# Minibinder mutants against bacterial cytochrome c

Target, bacterial cytochrome c: MMKTLTKIAIAAAAVSITATAMAQPKPENFVKQRQSALALIGWYFGPMGAVAKGEQPFNKDDAVRRTSNLVALSKMPWEGFVAGTDNVGNTKALPAIWTNAAKFKDAGTKMEVEIAKLAQLANAGDADGFKKQFGVVGGTCKACHDDFRKQ

Starting binder: QLLTEEETAQGMAEFFMDQVSDEAKKGKLDPESAELYEMGKALVAEKDPEKKAELAREFIAAFLDWFA

This is the structural model for those sequences.
């Protein structure tokens, strides 16, 4: 009796979780998800431009922390690029993201690869290599924006 | 050692302006990007510490909202 009632309560909780998980996000929430991921990438990457220009000293611990976060973040925007969201909310995404999906995928992969290299240089404490690689990563950001973002 | 708010904002502004500089030169920025570009220019040029700190806070908020 007690064990049976406990099993029913667990099953009811599981059903509630399942029902919540079956609710599909609104198109606007996919836009917000990818924009949030890209904003966080900007938060961790952009300020290191001052290090790359020699305006601030290279700090290994800061570079390692930022690039560790960037490696994880660099994988996050892509699931938010759901088809049909080029005219949703305030998005700046171009239809080319979906009509030229192979090129978009390639551009995203290049950013991920170059961010991983930036992290390797930070972990090695290679200040000169890090500064050069920052420019390479920035180039991948610009290349993707030039093809796939409204200006 | 963490960057200060002003160092964070300065780096963000310089990065953003580099990213859109071609379109800015052509006058082709959308209104939101153009506003952020002018805020970045004002922040970078400001020499008064109190005004620069205010511009830094405003730029960071606008930069993060630019994606949202």
């Amino acid at each position: 009796m007690m064990k049976t009632l406990t099993k029913i309560a667990i099953a009811a909780a599981a059903v509630s979780i399942t029902a919540t998980a079956m609710a599909q996000p609104k198109p606007e929430n996919f836009v917000k998800q990818r924009q949030s991921a890209l904003a966080l990438i900007g938060w961790y990457f952009g300020p290191m431009g001052a290090v790359a220009k020699g305006e601030q000293p290279f700090n290994k611990d800061d570079a390692v922390r930022r690039t560790s976060n960037l490696v994880a973040l660099s994988k996050m925007p892509w699931e938010g690029f759901v088809a049909g969201t080029d005219n949703v909310g305030n998005t700046k995404a171009l239809p080319a993201i979906w009509t030229n999906a192979a090129k978009f995928k390639d551009a995203g992969t290049k950013m991920e690869v170059e961010i991983a290299k930036l992290a390797q240089l930070a972990n090695a404490g290679d200040a000169d290599g890090f500064k050069k690689q920052f420019g390479v990563v920035g180039g991948t950001c610009k290349a993707c924006h030039d093809d796939f973002r409204k200006q | 050692q963490l960057l200060t708010e002003e160092e964070t904002a300065q780096g963000m502004a310089e990065f953003f302006m580099d990213q859109v500089s071609d379109e800015a030169k052509k006058g082709k920025l959308d209104p939101e990007s153009a506003e952020l570009y002018e805020m970045g220019k004002a922040l970078v040029a400001e020499k008064d510490p109190e005004k620069k700190a205010e511009l830094a806070r405003e730029f960071i908020a606008a930069f993060l909202d630019w994606f949202a």

All structures and binding changes were predicted computationally, and none was confirmed by measurement.

## 1. Phe67Ile

For mutant Phe67Ile, predicted target affinity was lower than for the parent sequence (the best design so far, here the starting binder). In the binder's C-terminal tail, Phe67 had rested against target Gln35, Leu38 and Ala39. Isoleucine, which branches near the backbone, may have fitted poorly there, but the mutant could not be placed reliably and was dropped.

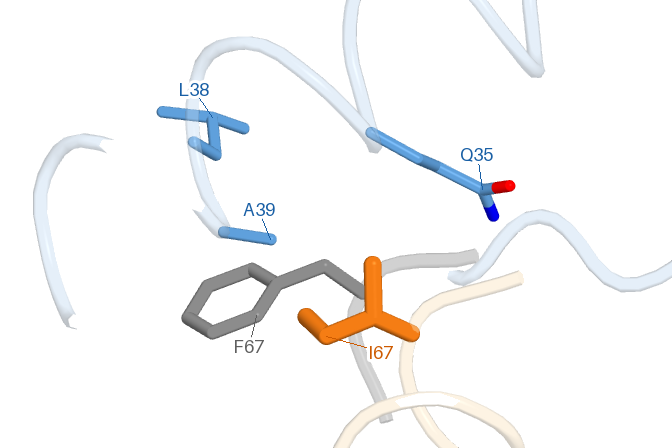
Phe67Ile beside target Gln35, Leu38 and Ala39, with the old side chain gray, the new one orange and target residues blue. These views use one predicted model apiece and draw its polar contacts as dashes; the discussion ignores those that don't recur across predictions.

## 2. Gln1Lys and Phe15Lys

The Gln1Lys/Phe15Lys mutant was predicted to lose affinity. Binder Gln1 had hardly reached the target, whereas Phe15, in helix 1, had covered target Phe45 and Gly46. A charge on that nonpolar patch was a plausible cause, although the mutations were not separated and no dependable complex emerged.

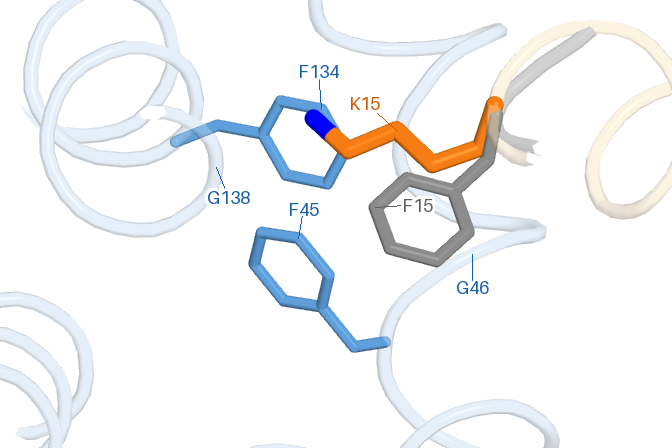
Phe15Lys, overlaid on the parent pose, with target Phe45, Gly46, Phe134 and Gly138.

## 3. Glu23Leu and Phe67Gln

Following Glu23Leu and Phe67Gln, the target was expected to be bound about as well as by the parent sequence, which stayed in place. Leu23, in binder helix 1, removed a negative charge near target Asp146. Binder Gln67 kept the backbone hydrogen bond to target Gln35 but lost touch with Leu38. The effects may have been small or cancelled out.

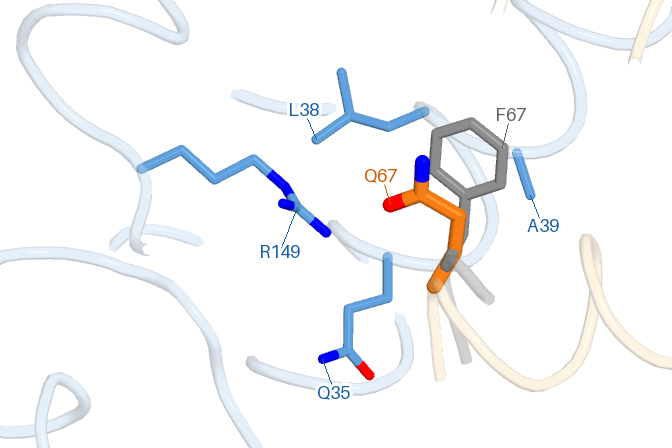
Phe67Gln with target Gln35, Leu38, Ala39 and Arg149.

## 4. Gly11Val and Phe15Thr

The computed binding outcome for Gly11Val with Phe15Thr, compared with the parent sequence, was a loss. In helix 1, valine added bulk close to target Gly46 and Pro47, while threonine removed the ring that had met target Phe45. Either could have hurt, and the mutant's placement was too uncertain to tell.

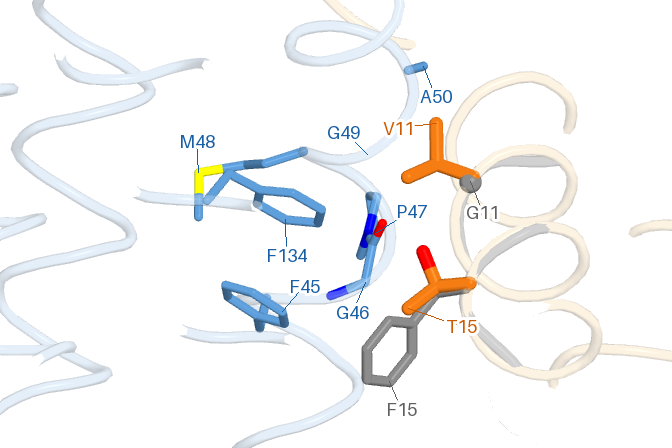
Gly11Val and Phe15Thr, overlaid on the parent pose, with target Phe45 through Ala50 and Phe134.

## 5. Glu7Gly and Met12Tyr

For mutant Glu7Gly/Met12Tyr, modelled affinity was similar to that of the parent sequence, and neither mutation was kept. In binder helix 1, Tyr12 hydrogen-bonded to the backbone of target Trp43 and reached Gly46, while binder Gly7 gave up most contact with target Gln56. Losses elsewhere, including the salt bridge from binder Asp22 to target Lys142, may have offset the new contacts.

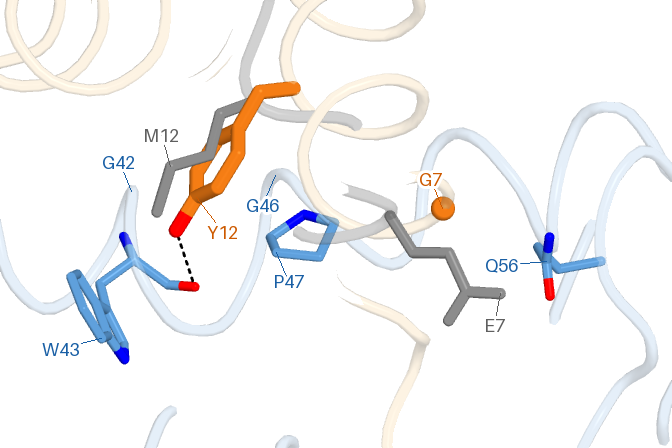
Glu7Gly and Met12Tyr with target Trp43, Gly46, Pro47 and Gln56.

## 6. Gln19Met

The Gln19Met mutant gained a great deal of predicted affinity and became the parent sequence. Gln19, in binder helix 1, had hydrogen-bonded to the backbone of target Gly138 and Lys142. Methionine gave up those bonds but still lay against Lys142, and binder Met12 gained a backbone hydrogen bond with target Gly46. This patch apparently preferred a flexible nonpolar side chain, which costs less to remove from water than an amide.

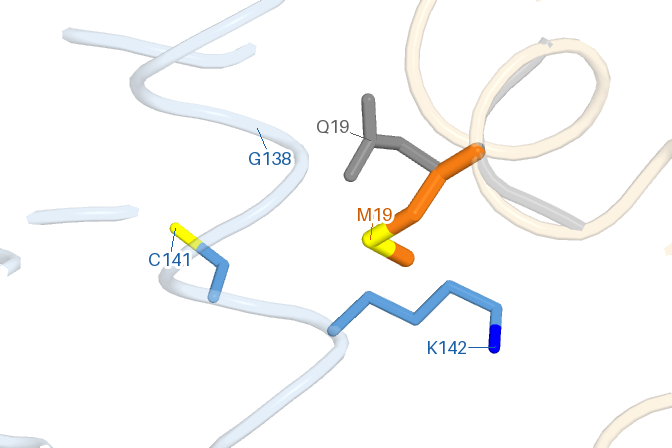
Gln19Met, with the old binder overlaid on the new pose, beside target Gly138, Cys141 and Lys142.

## 7. Leu64Ala and Ala68Leu

Following Leu64Ala and Ala68Leu, the target was predicted to be bound better than by the parent sequence, and both mutations were carried forward. Binder Ala68 had touched only target Gln35. Leucine nestled among target Leu38, Phe81, Ala93, His145 and Arg149, and its backbone hydrogen-bonded to Arg34 and Thr91. Ala64, in binder helix 3, gave up packing against target Ala39 and Trp43, and the binder shifted. Filling the pocket probably helped, but neither mutation was tested alone.

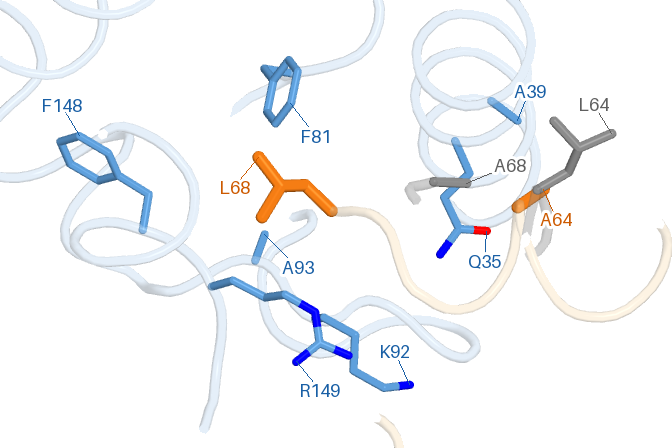
Leu64Ala and Ala68Leu, with the old binder overlaid on the new pose, near target Gln35, Ala39, Phe81, Ala93 and Arg149.

## 8. Met12Trp

The modelled binding outcome for Met12Trp, relative to the parent sequence, was a large loss. Methionine had leaned on target Trp43, and tryptophan also spread onto Ala39 and Gly42. Binder Phe63 lost its contacts with those last two residues, suggesting that the bulky ring displaced a useful neighbor.

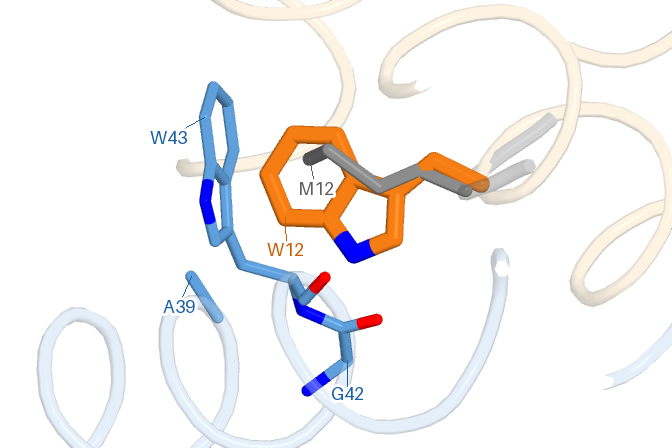
Met12Trp with target Ala39, Gly42 and Trp43.

## 9. Asp30Asn

For mutant Asp30Asn, computed affinity was lower than for the parent sequence. Asp30, in the loop after binder helix 1, had formed a salt bridge with target Arg149. Asparagine, similar in shape but neutral, hydrogen-bonded to the backbone of target Gln151 instead, apparently a poor substitute for the charge pair.

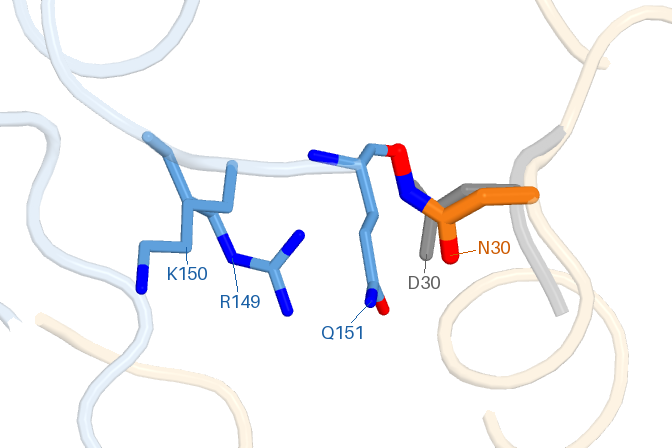
Asp30Asn with target Arg149, Lys150 and Gln151.

## 10. Ile60Asp

The Ile60Asp mutant lost much of its predicted affinity. Ile60, in binder helix 3, had pressed against target Trp43, which aspartate only grazed. Binder Phe63 also came away from target Ala39 and Gly42. A short, charged side chain probably could not maintain this hydrophobic cluster.

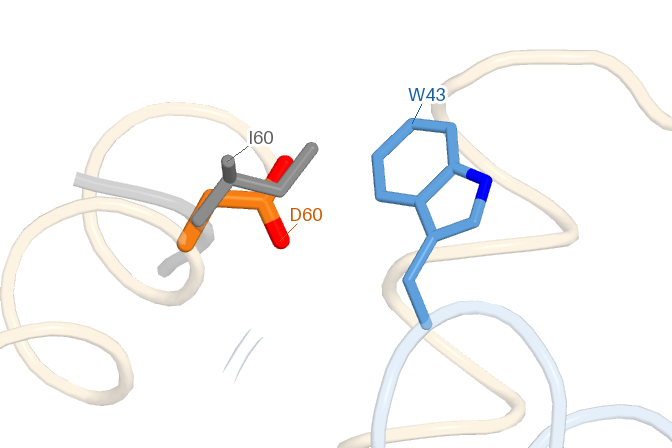
Ile60Asp with target Trp43.

## 11. Glu14Tyr and Trp66Tyr

Following Glu14Tyr and Trp66Tyr, the target was expected to be bound far worse than by the parent sequence. Tyr14, in binder helix 1, traded a salt bridge with target Lys53 for packing and a hydrogen bond to Glu55. Tyr66, in binder helix 3, kept tryptophan's contacts with target His145 and Arg149, but binder Ile60 parted from target Trp43. The loss could not be assigned to either mutation.

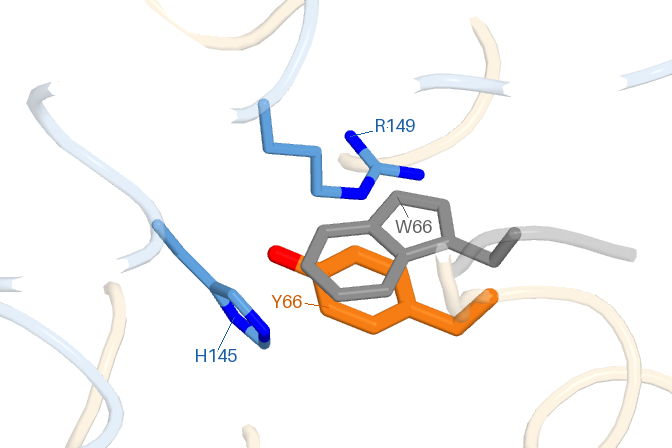
Trp66Tyr with target His145 and Arg149.

## 12. Ala64Met

With the parent sequence as the point of comparison, the predicted binding outcome for Ala64Met was a loss. Methionine settled against target Ala39, which alanine had only brushed, but binder Asp65 lost its hydrogen bond to target Asn90. The extra bulk may have disturbed the end of helix 3.

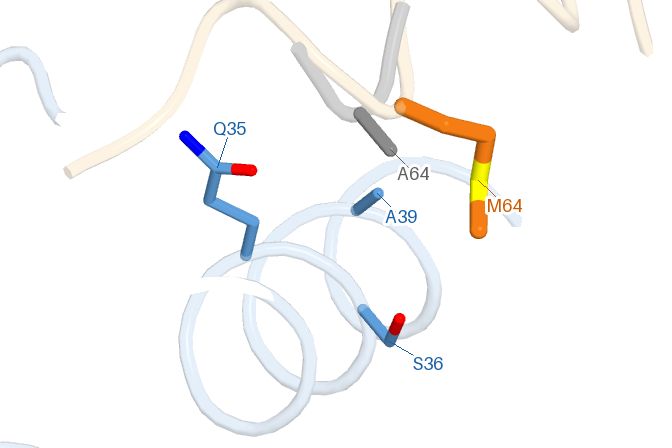
Ala64Met with target Gln35, Ser36 and Ala39.

## 13. Thr8Lys

For mutant Thr8Lys, modelled affinity was far below that of the parent sequence. Both side chains met target Trp43 from helix 1. Elsewhere, salt bridges formed and binder Asp65 lost its bond to target Asn90. The contacts did not explain so large a drop, though a charge beside the hydrophobic cluster may have been costly.

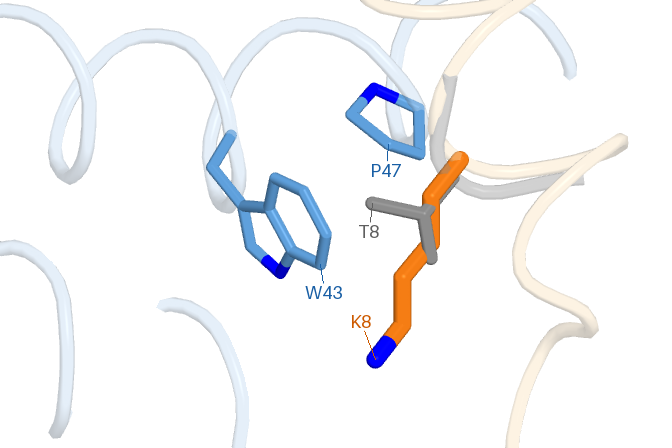
Thr8Lys with target Trp43 and Pro47.

## 14. Phe67Gln

The Phe67Gln mutant was predicted to gain affinity and became the parent sequence. Glutamine kept the backbone hydrogen bond to target Gln35 and the packing with Gln35 and Leu38, while releasing Ala39 and His145. No new contact accounted for the gain. Unlike mutant 3, this binder had Glu23 and a tail anchored by Leu68, beside which a slimmer, polar residue may have fitted more easily than a ring.

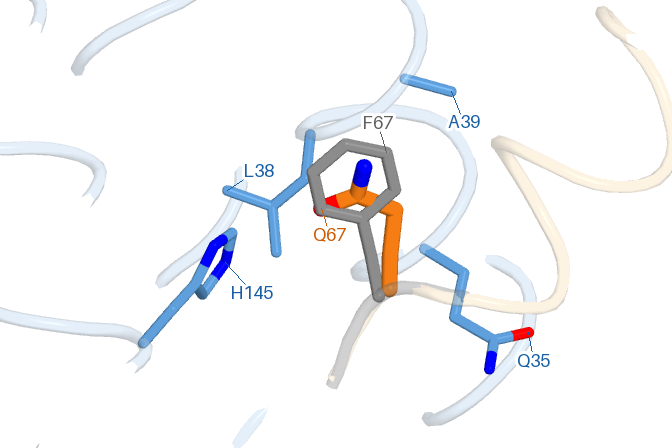
Phe67Gln with target Gln35, Leu38, Ala39 and His145.

## 15. Ser33Leu

Following Ser33Leu, the target was predicted to be bound much worse than by the parent sequence. Ser33, in binder helix 2, had hydrogen-bonded to target Arg149, whereas leucine could only lie against it. Binder Asp30 also lost its salt bridge to that arginine, as did binder Glu23 to target Lys142. The arginine seemed to need polar partners here.

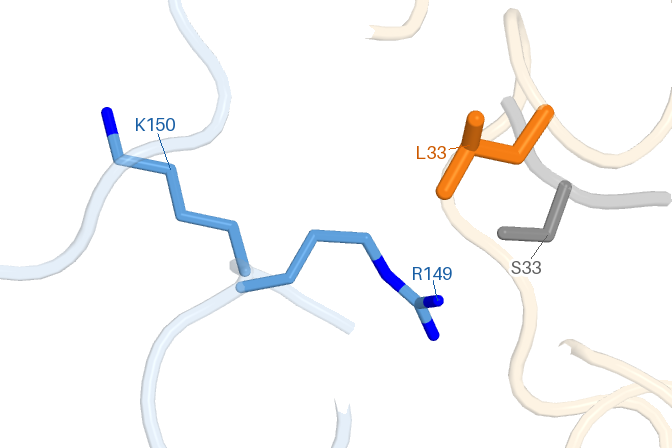
Ser33Leu with target Arg149 and Lys150.

## 16. Leu2Phe

The computed binding outcome for Leu2Phe, against the parent sequence, was a wash, and leucine was retained. Phenylalanine made fuller contact with target Arg65, but packing at the binder's presumably mobile N-terminus seemed to count for little.

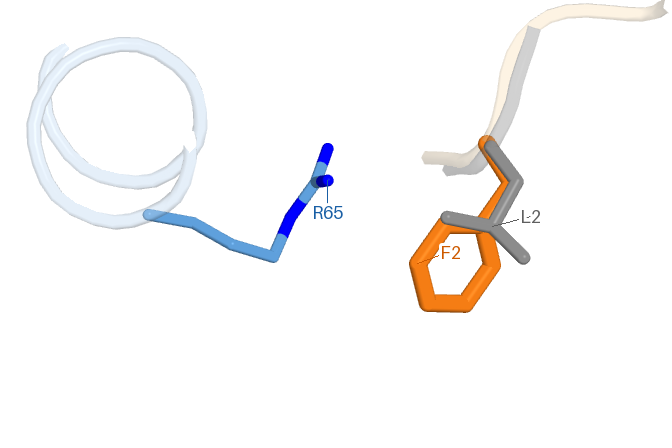
Leu2Phe with target Arg65.

## 17. Met12Phe

For mutant Met12Phe, predicted affinity was far lower than for the parent sequence. The ring kept contact with target Trp43 and reached Gly42, which binder Phe63 lost, echoing Met12Trp. Crowding was the likely cause. Tyrosine had been tolerated here, but alongside Glu7Gly and before the binder shifted.

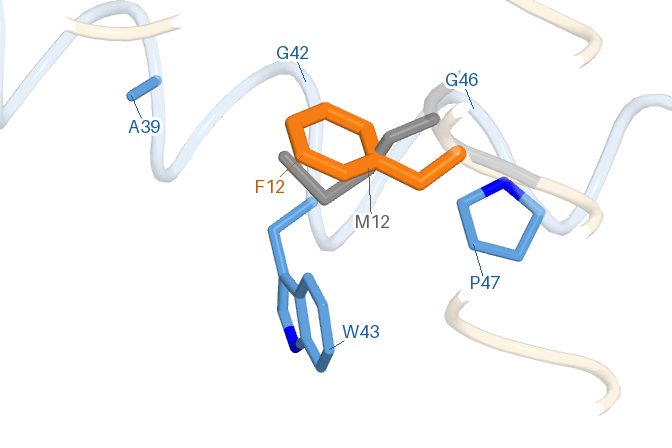
Met12Phe with target Ala39, Gly42, Trp43, Gly46 and Pro47.

## 18. Asp30His

The Asp30His mutant lost affinity in the prediction. Histidine stayed against target Gln151 but did not replace the salt bridge with Arg149. Together with Asp30Asn, this pointed to the negative charge as the useful feature.

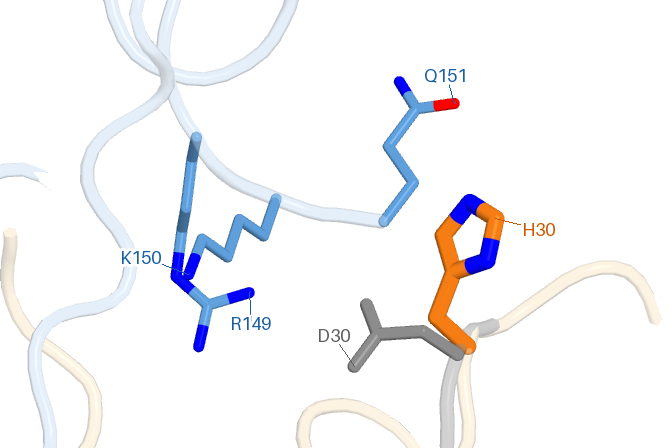
Asp30His with target Arg149, Lys150 and Gln151.

## 19. Trp66His

Following Trp66His, the target was expected to be bound worse than by the parent sequence. The backbone hydrogen bond to target Arg149 survived, but the smaller ring no longer covered His145 and Arg149, which probably mattered. The salt bridges made by binder helix 1 also rearranged.

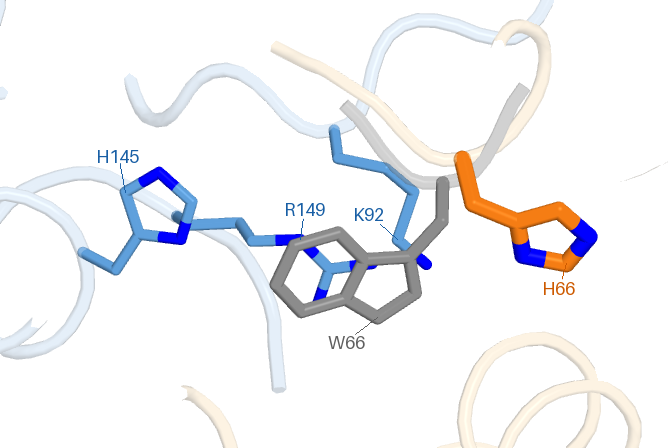
Trp66His with target Lys92, His145 and Arg149.

## Final design and target preferences

The best design overall was mutant 14: QLLTEEETAQGMAEFFMDMVSDEAKKGKLDPESAELYEMGKALVAEKDPEKKAELAREFIAAFADWQL

It carried Gln19Met, Leu64Ala, Phe67Gln and Ala68Leu, had a confidently modelled interface, and was predicted to bind far better than the starting binder.

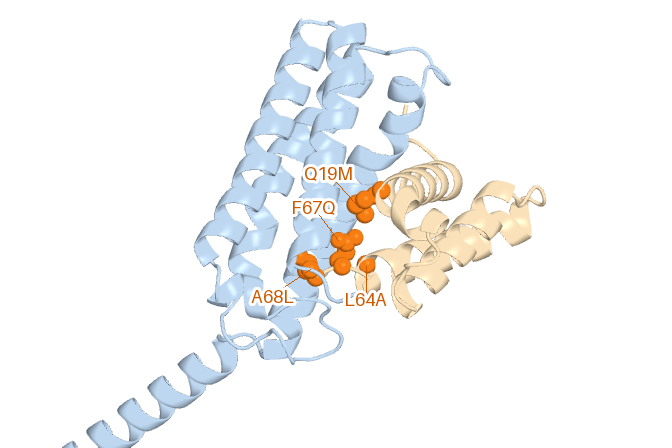
The final complex, with the target pale blue, the binder pale orange and side chains that differ from the start as orange spheres.

The predictions favored a nonpolar core, with binder Met12 and Ile60 on target Trp43, binder Phe63 on target Ala39 and Gly42, binder Phe15 on target Phe45 and Gly46, and binder Met19 on target Cys141 and Lys142. Around target Arg149, they favored a negative charge at binder position 30, a small hydrogen-bonding residue at 33 and a large ring at 66. At the binder's C-terminal end, they preferred Gln67 and the pairing of a small Ala64 with Leu68, which reached target Leu38 and Phe81.

They disfavored lysine at binder position 8, aspartate at 60, isoleucine at 67, added bulk at 64 and, in the shifted pose, aromatic rings at 12. Double mutants that replaced binder Phe15 or Glu14 also fared poorly. Extra contacts were not enough in themselves, especially when they displaced binder Phe63 or broke the polar network around target Arg149.